# A nanobody against a response regulatory domain-containing protein

The starting design was a nanobody (VHH) that lay across a loop, a strand and a helix of its target, a response regulatory domain-containing protein.

Target sequence: MVPQRVIIVEDEYLVALDVEAVLQSMGVETVVIATTLAQAKQAVEDNGADCVLLDVSLSDGKSYDFARRLGSQGIPFGFVSGYGDTTGFPDDLVEAPLLGKPFGENDVIDFVLDLVSAREKAVKE

Starting nanobody: QLQLVESGGGLVQAGGSMRLSCAASRNIDFFSVGWHRQAPGKQRELVAKIFGSTTNYADSVKGRFTISRDNTKNTVYLQMNSLKVEDTAVYYCAAWDLLTGESYWGQGTQVTVSS

Predicted starting complex, target first:
């Protein structure tokens, strides 16, 4: 099922726009780009999200505490990263889903569908 | 709540192959599942993980190790080829619940690569 609201948390705006275009092409109705953790927190507070795509490092810090907040709220999320930073991940997040750069359009689509499908099947069980 | 049991470890000669299995006590279709390893005196490191169709590998094992899953058996595999002495470690299976953020760890299985 295609999610209706996705938040992209990415401070490299051109990267965020590329991901946004893919999400729009698959039928996502609302795509919100947050270039800081503060903006991302506000976007979730405003209207929630069906899933969140989250860079590890933003200009205002590491996204780890924000990711933990998403988890506690039952909001599916996955990291989108240039790779290689798992060395610094906390043990509780090192296993979180991660889409490594470079990625194609189908990689983004599959990743997002996998994230939202986990929520749907967890509700049924 | 979720138990993970690793198997398949043992002694193997350098250049050889080995497959590890991580059997889960219940459905793990929607978990992110990974293999970690810890060599004596070293920090534990992520080797490979799988979530849906997305896989990730540490640089040190790319091209040699393959992670896969069989959801009908609630099992995740690590196929290890072209093994090196440096791959000697205890290998741990871990699963991460996307919706709660909880992690579950197996007890580990020893892999020893002899020269």

Residues are numbered sequentially along each chain, not by an antibody scheme. Binder S32, H36 and K49 made hydrogen bonds to the target loop around E95, while binder W96 rested against target F77, E95, A96 and P97. Binder F30, F51 and L99 met the target helix spanning F111 to K121.

Every structure and outcome here came from computational prediction, not from experiment. Each round made one or more swaps in the parent, the best binder so far, and only a higher-ranking variant replaced it.

## CDR1 and its neighbours

Round 1 swapped S to Q at position 32 and G to A at position 34, and the variant ranked far lower. Binder S32 had hydrogen-bonded to the backbone of target E95, a residue that binder G34 only grazed. Larger side chains may have crowded this spot, but no reliable pose emerged to show it.

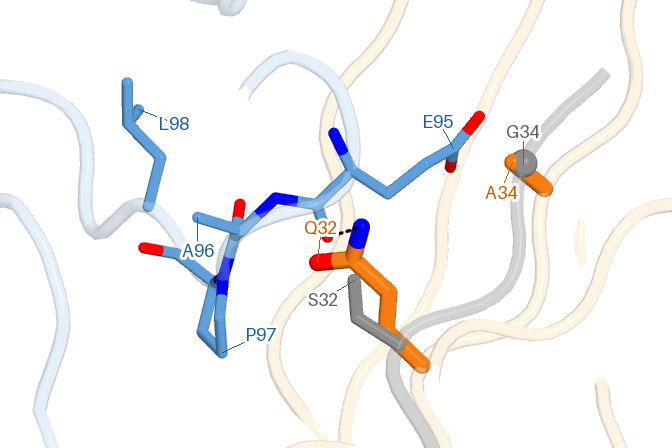
S to Q at position 32 and G to A at position 34 near target E95 and P97, with old side chains gray, new ones orange and target residues blue. Here and below, any dashes link polar atoms that lie close in one sampled model; the text counts only contacts that most of the models share.

In round 2, F to Y at position 30 was predicted to improve binding. The ring still lay against target A118 and K121 and now reached A122, while binder N27 and D29 picked up contacts with target K121. Tyrosine plausibly suited this site by covering the helix while offering a hydroxyl to water. This design became the parent.

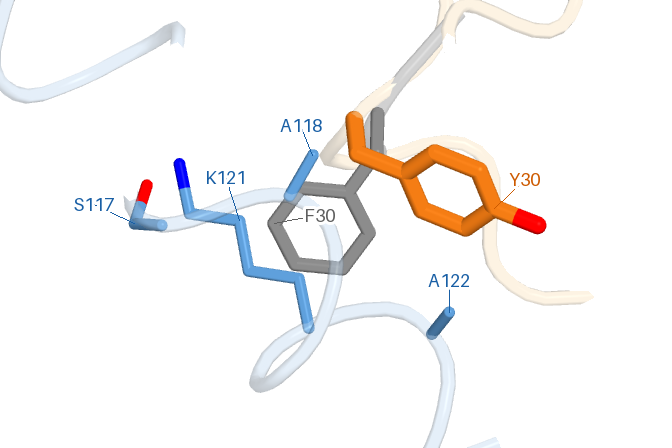
F to Y at position 30, beside target A118, K121 and A122.

Round 3 tried S to R at position 32 with G to E at position 34, and ranked far lower. Long, charged side chains replaced small residues beside target E95, and the complex could not be placed with confidence. Crowding or repulsion between the glutamates could have been responsible.

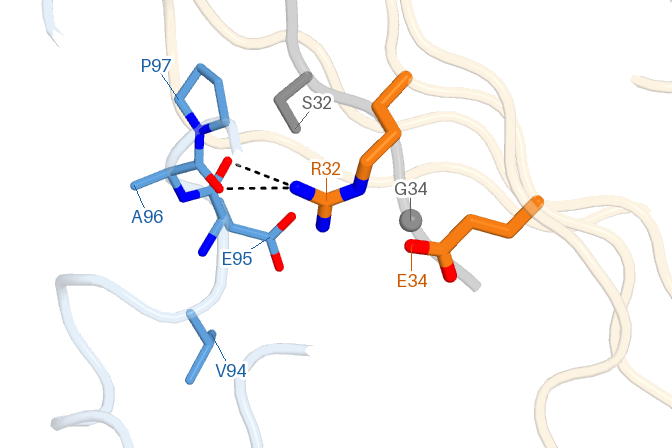
S to R at position 32 and G to E at position 34, near target V94 to P97.

Round 4 paired G to Y at position 34 with F to Y at position 51, and predicted binding was far worse. Binder F51 had nestled among target P97, F111, D114 and L115. A hydroxyl might have suited that mostly nonpolar patch poorly, or a ring might not have fitted in place of glycine. The pose was too uncertain to say.

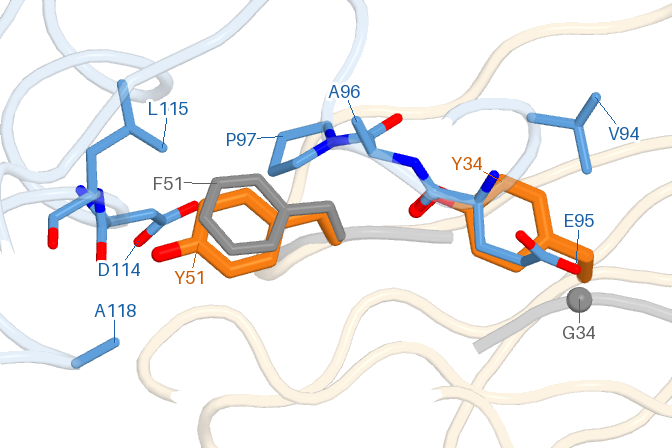
G to Y at position 34 and F to Y at position 51, near target E95, P97, D114 and L115.

## CDR2 along the helix and strand

Round 5, S to R at position 53, ranked about level with the parent. The arginine kept the backbone hydrogen bond to target D114 and added salt bridges to D110 and D114. Binder N27 and D29 lost hold of target K121, however, perhaps offsetting the gain. The swap was not kept.

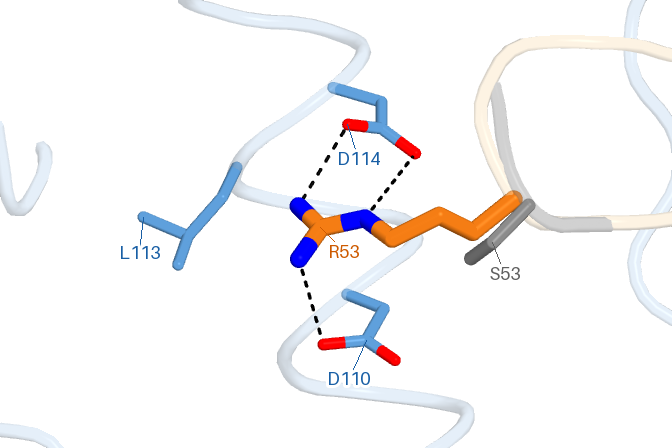
S to R at position 53, beside target D110 and D114.

In round 6, N to Q at position 27 and N to Y at position 56 were together predicted to impair binding. The asparagines had hydrogen-bonded to the target backbone at K121 and L98, respectively, and both bonds disappeared. The tyrosine leaned on target T86 and L98, but the added packing apparently did not compensate.

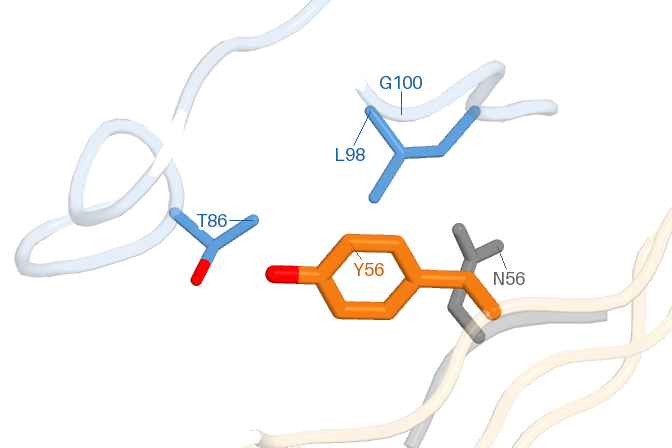
N to Y at position 56, beside target T86 and L98.

Round 7 combined S to K at position 32, F to N at position 51 and Y to F at position 57. It ranked far lower, with no dependable pose. Binder Y57 had made no lasting target contact, so likelier causes were bulk beside target E95 or removal of the ring against target F111 and L115.

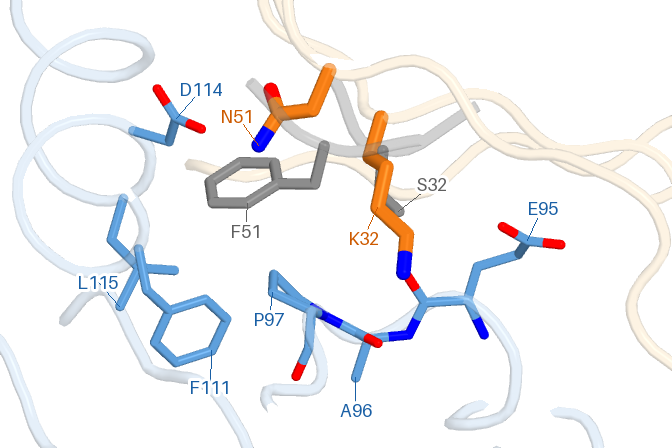
S to K at position 32 and F to N at position 51, near target E95, P97, F111 and L115.

## CDR3 and the surrounding contacts

Round 8 changed Y to F at position 30, W to L at position 96 and L to I at position 99, and was predicted to bind far worse. Binder L96 touched only target E95, giving up F77, A96 and P97. Reversing the tyrosine swap probably cost something too, whereas binder I99 still met target A118 and R119.

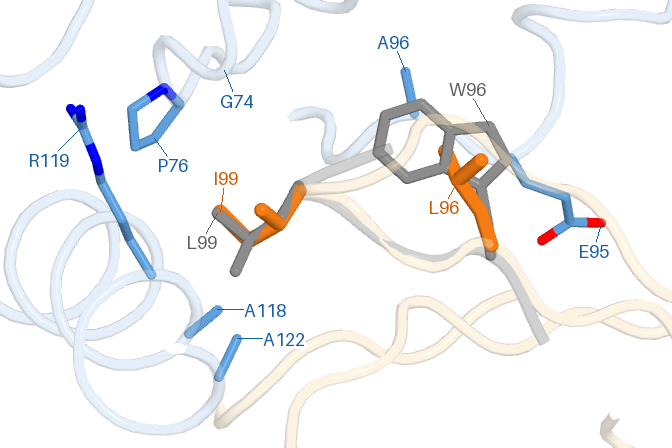
W to L at position 96 and L to I at position 99, near target E95, A96, A118 and R119.

Round 9 brought K to Q at position 49, W to F at position 96 and L to I at position 99, and ranked higher. Phenylalanine preserved the packing against target F77, E95, A96 and P97. Binder K49 had hydrogen-bonded to the backbone of target V94 and A96. Glutamine, which can both donate and accept, bonded to target E95 and the backbone of A96 and L98. Binder S32 and V33 also gained bonds to target E95, while isoleucine kept leucine's partners. The richer polar network may explain the gain, though no swap was isolated. All three passed into the new parent.

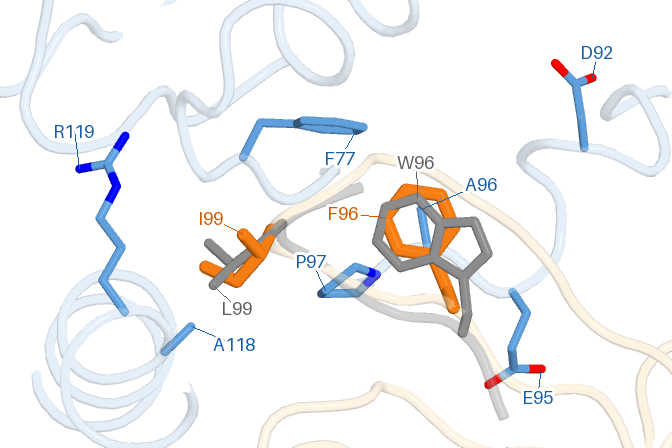
W to F at position 96 and L to I at position 99, near target F77, P97, A118 and R119.

With D to T at position 29, L to Q at position 98 and G to E at position 101, round 10 ranked far lower. Binder L98 had filled a nonpolar patch formed by target P76, P97, L115 and A118. The nanobody now adopted another pose, with the glutamine against target K101 to F103 and the glutamate salt-bridged to target K101. Losing a hydrophobic anchor plausibly drove the move.

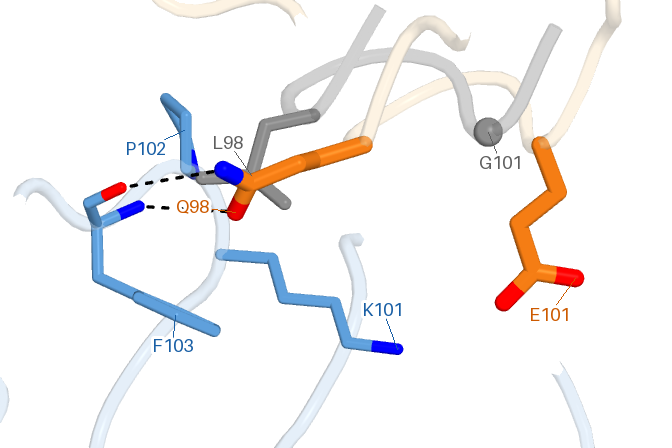
L to Q at position 98 and G to E at position 101 near target K101 to F103, with the old binder overlaid on the new pose.

Round 11 made a single swap, Y to I at position 30, which was predicted to impair binding. Isoleucine held target A118 and K121 but missed A122, and binder N27 slipped off target E125. Phenylalanine had also missed that alanine, suggesting that tyrosine's reach mattered.

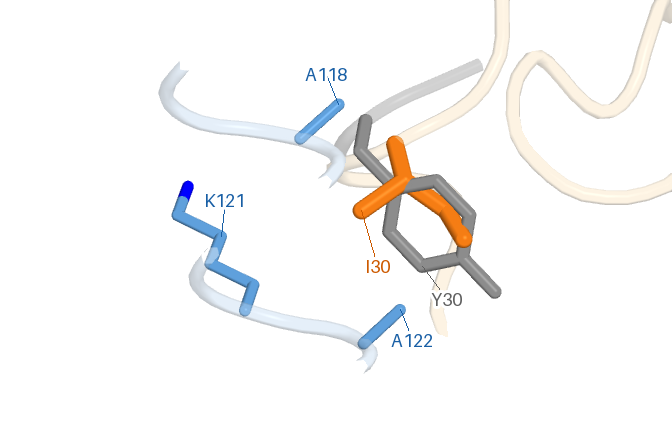
Y to I at position 30, beside target A118, K121 and A122.

Round 12 introduced V to P at position 33, F to W at position 96 and G to F at position 101, and ranked far lower. Tryptophan added target L93, and the new phenylalanine spread over target G71, G74, I75 and P76. Proline, however, lacks a backbone NH, and the bond from position 33 to target E95 vanished, as did binder S32's bond to that residue's backbone. These losses may have outweighed the packing.

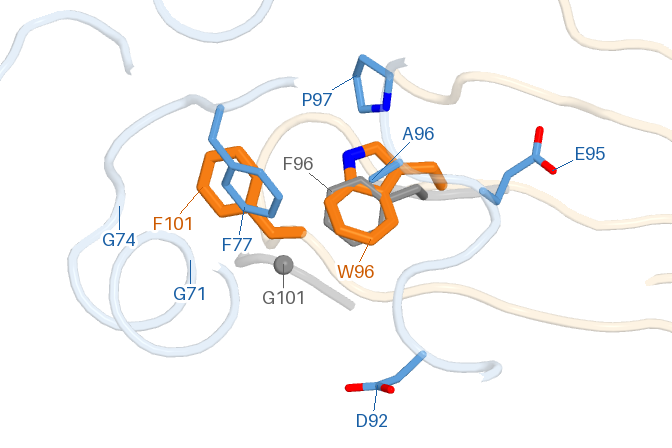
F to W at position 96 and G to F at position 101, near target G71, G74, F77 and E95.

In round 13, V to P at position 33 came with I to F at position 99 and S to R at position 103, and predicted binding was far worse. The pose shifted, the phenylalanine reached target G74 and P76, and the arginine formed a salt bridge with target E95. Binder positions 32 and 33 lost hydrogen bonds to that glutamate, again suggesting that new contacts could not replace this network.

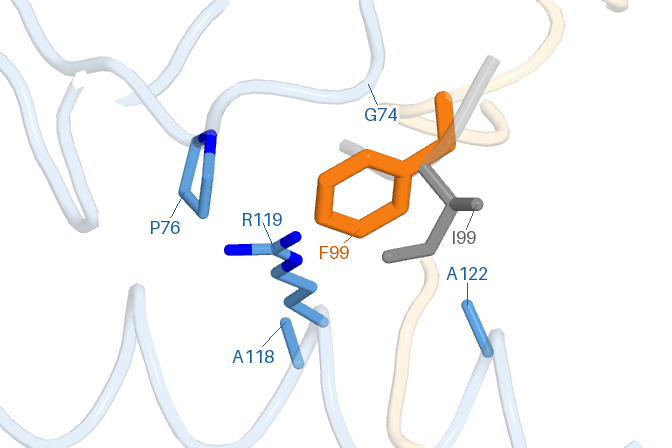
I to F at position 99, among target G74, P76, A118, R119 and A122.

Round 14 tested F to L at position 96 alone, and it ranked far lower. Leucine retained target E95 and A96 but lost F77 and P97, and binder S32 and V33 lost bonds to target E95. Hydrophobicity alone was evidently not enough. A broad, flat ring seemed both to fill this site and to support the neighbouring hydrogen bonds.

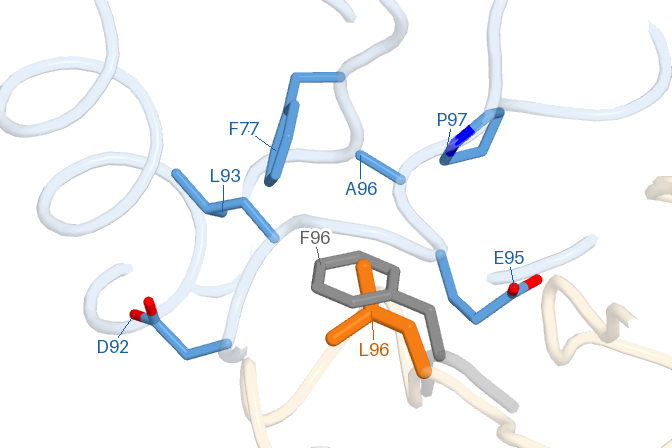
F to L at position 96, near target F77, E95, A96 and P97.

Round 15 swapped V to N at position 33, F to V at position 96 and S to R at position 103, and was predicted to impair binding greatly. Binder V96 reached only target E95, and binder N33 made no stable contact. The arginine traded serine's contacts with target D92 for salt bridges to D91 and E95. Given round 14, the missing ring was a likely contributor.

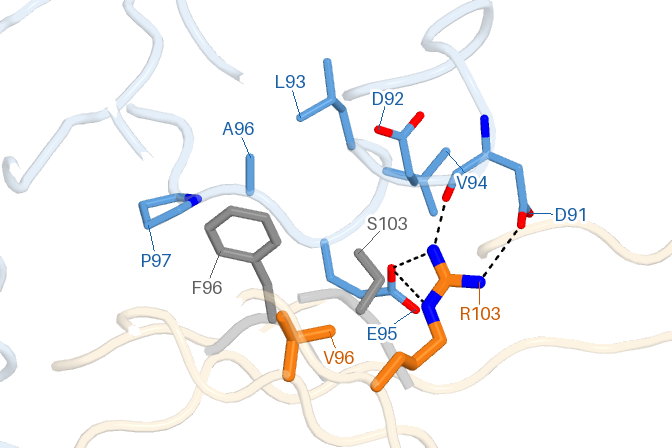
F to V at position 96 and S to R at position 103, along target D91 to P97.

## The helix face and the CDR2 edge

In round 16, S to R at position 53 and I to L at position 99 gave a design predicted to bind better, which became the parent. The arginine paired with acidic target D110 and D114, the leucine kept target A118 and R119, and binder N27 regained its bond to the backbone of target K121. Charge pairing may have helped, but the same arginine had left an earlier parent's rank about unchanged, so neither swap could take sole credit.

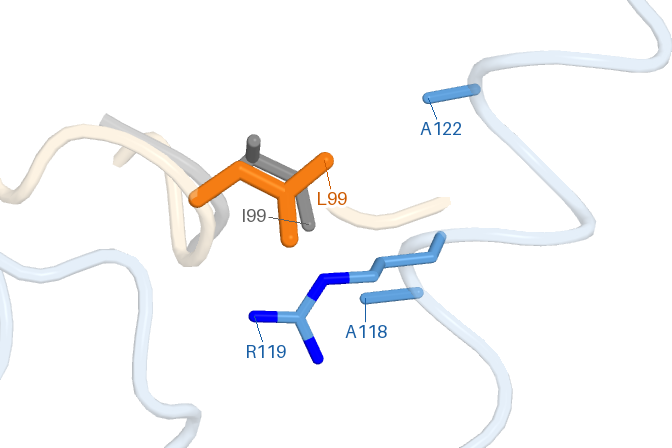
I to L at position 99, beside target A118, R119 and A122.

Round 17, G to A at position 52 plus N to R at position 56, ranked lower. The alanine pressed against target D114, while binder R53 lost its backbone bond there and binder T54 left target F111. The new arginine bonded to the target backbone at G84 instead of L98. Either a displaced CDR2 or loss of that strand bond could explain the decline.

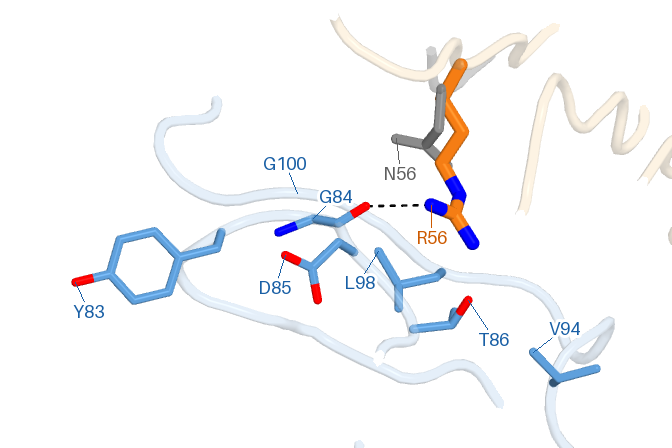
N to R at position 56, near target Y83, G84 and L98.

Round 18 made S to A at position 32, R to S at position 53 and L to F at position 99, and ranked far lower. Without a hydroxyl, position 32 lost its hydrogen bonds to target E95. The salt bridges to target D110 and D114 went too, and the phenylalanine met target G74 and A122 instead of A118 and R119. These effects could not be separated.

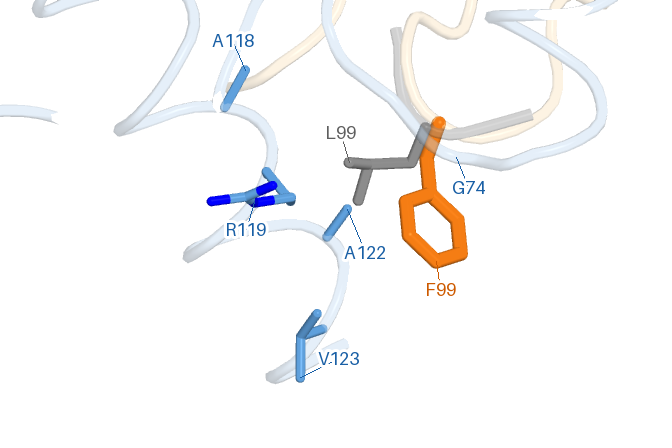
L to F at position 99, near target G74, A118, R119 and A122.

## The whole interface

The best design came from round 16. It ranked far higher than the start and had a confidently predicted interface. It carried F to Y at position 30, K to Q at position 49, S to R at position 53 and W to F at position 96, with position 99 back to its original leucine.

Final nanobody: QLQLVESGGGLVQAGGSMRLSCAASRNIDYFSVGWHRQAPGKQRELVAQIFGRTTNYADSVKGRFTISRDNTKNTVYLQMNSLKVEDTAVYYCAAFDLLTGESYWGQGTQVTVSS

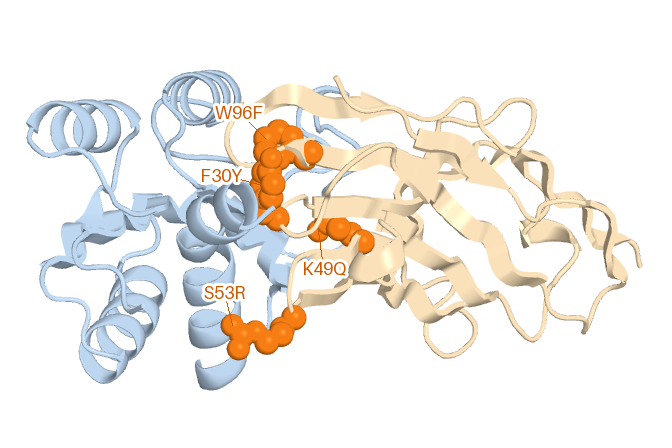
The final complex, with the target pale blue, the binder pale orange and side chains that differ from the start as orange spheres.

The predictions favored a binder that surrounded target E95 and the nearby backbone with hydrogen bonds, using a small hydroxyl at position 32, the backbone at 33 and 34, histidine at 36 and a neutral amide at 49. Beside that network they favored an aromatic ring at binder position 96, and hydrophobic F51, L98 and L99 on the binder against the target's nonpolar surface. At the edges, they preferred tyrosine at binder position 30 and short amides at 27 and 56 to meet the target backbone. Arginine at 53 matched the acidic side of the helix, although its own benefit was uncertain.

The clearest things to avoid were leucine at binder position 96 and isoleucine at 30, each tested alone. Combined swaps also argued against bulk at 32 or 34, proline at 33, polar replacements at 51 or 98, phenylalanine at 99 and arginine at 103. In these predictions, extra packing and salt bridges did not rescue designs that lost the central ring or the hydrogen bonds around target E95.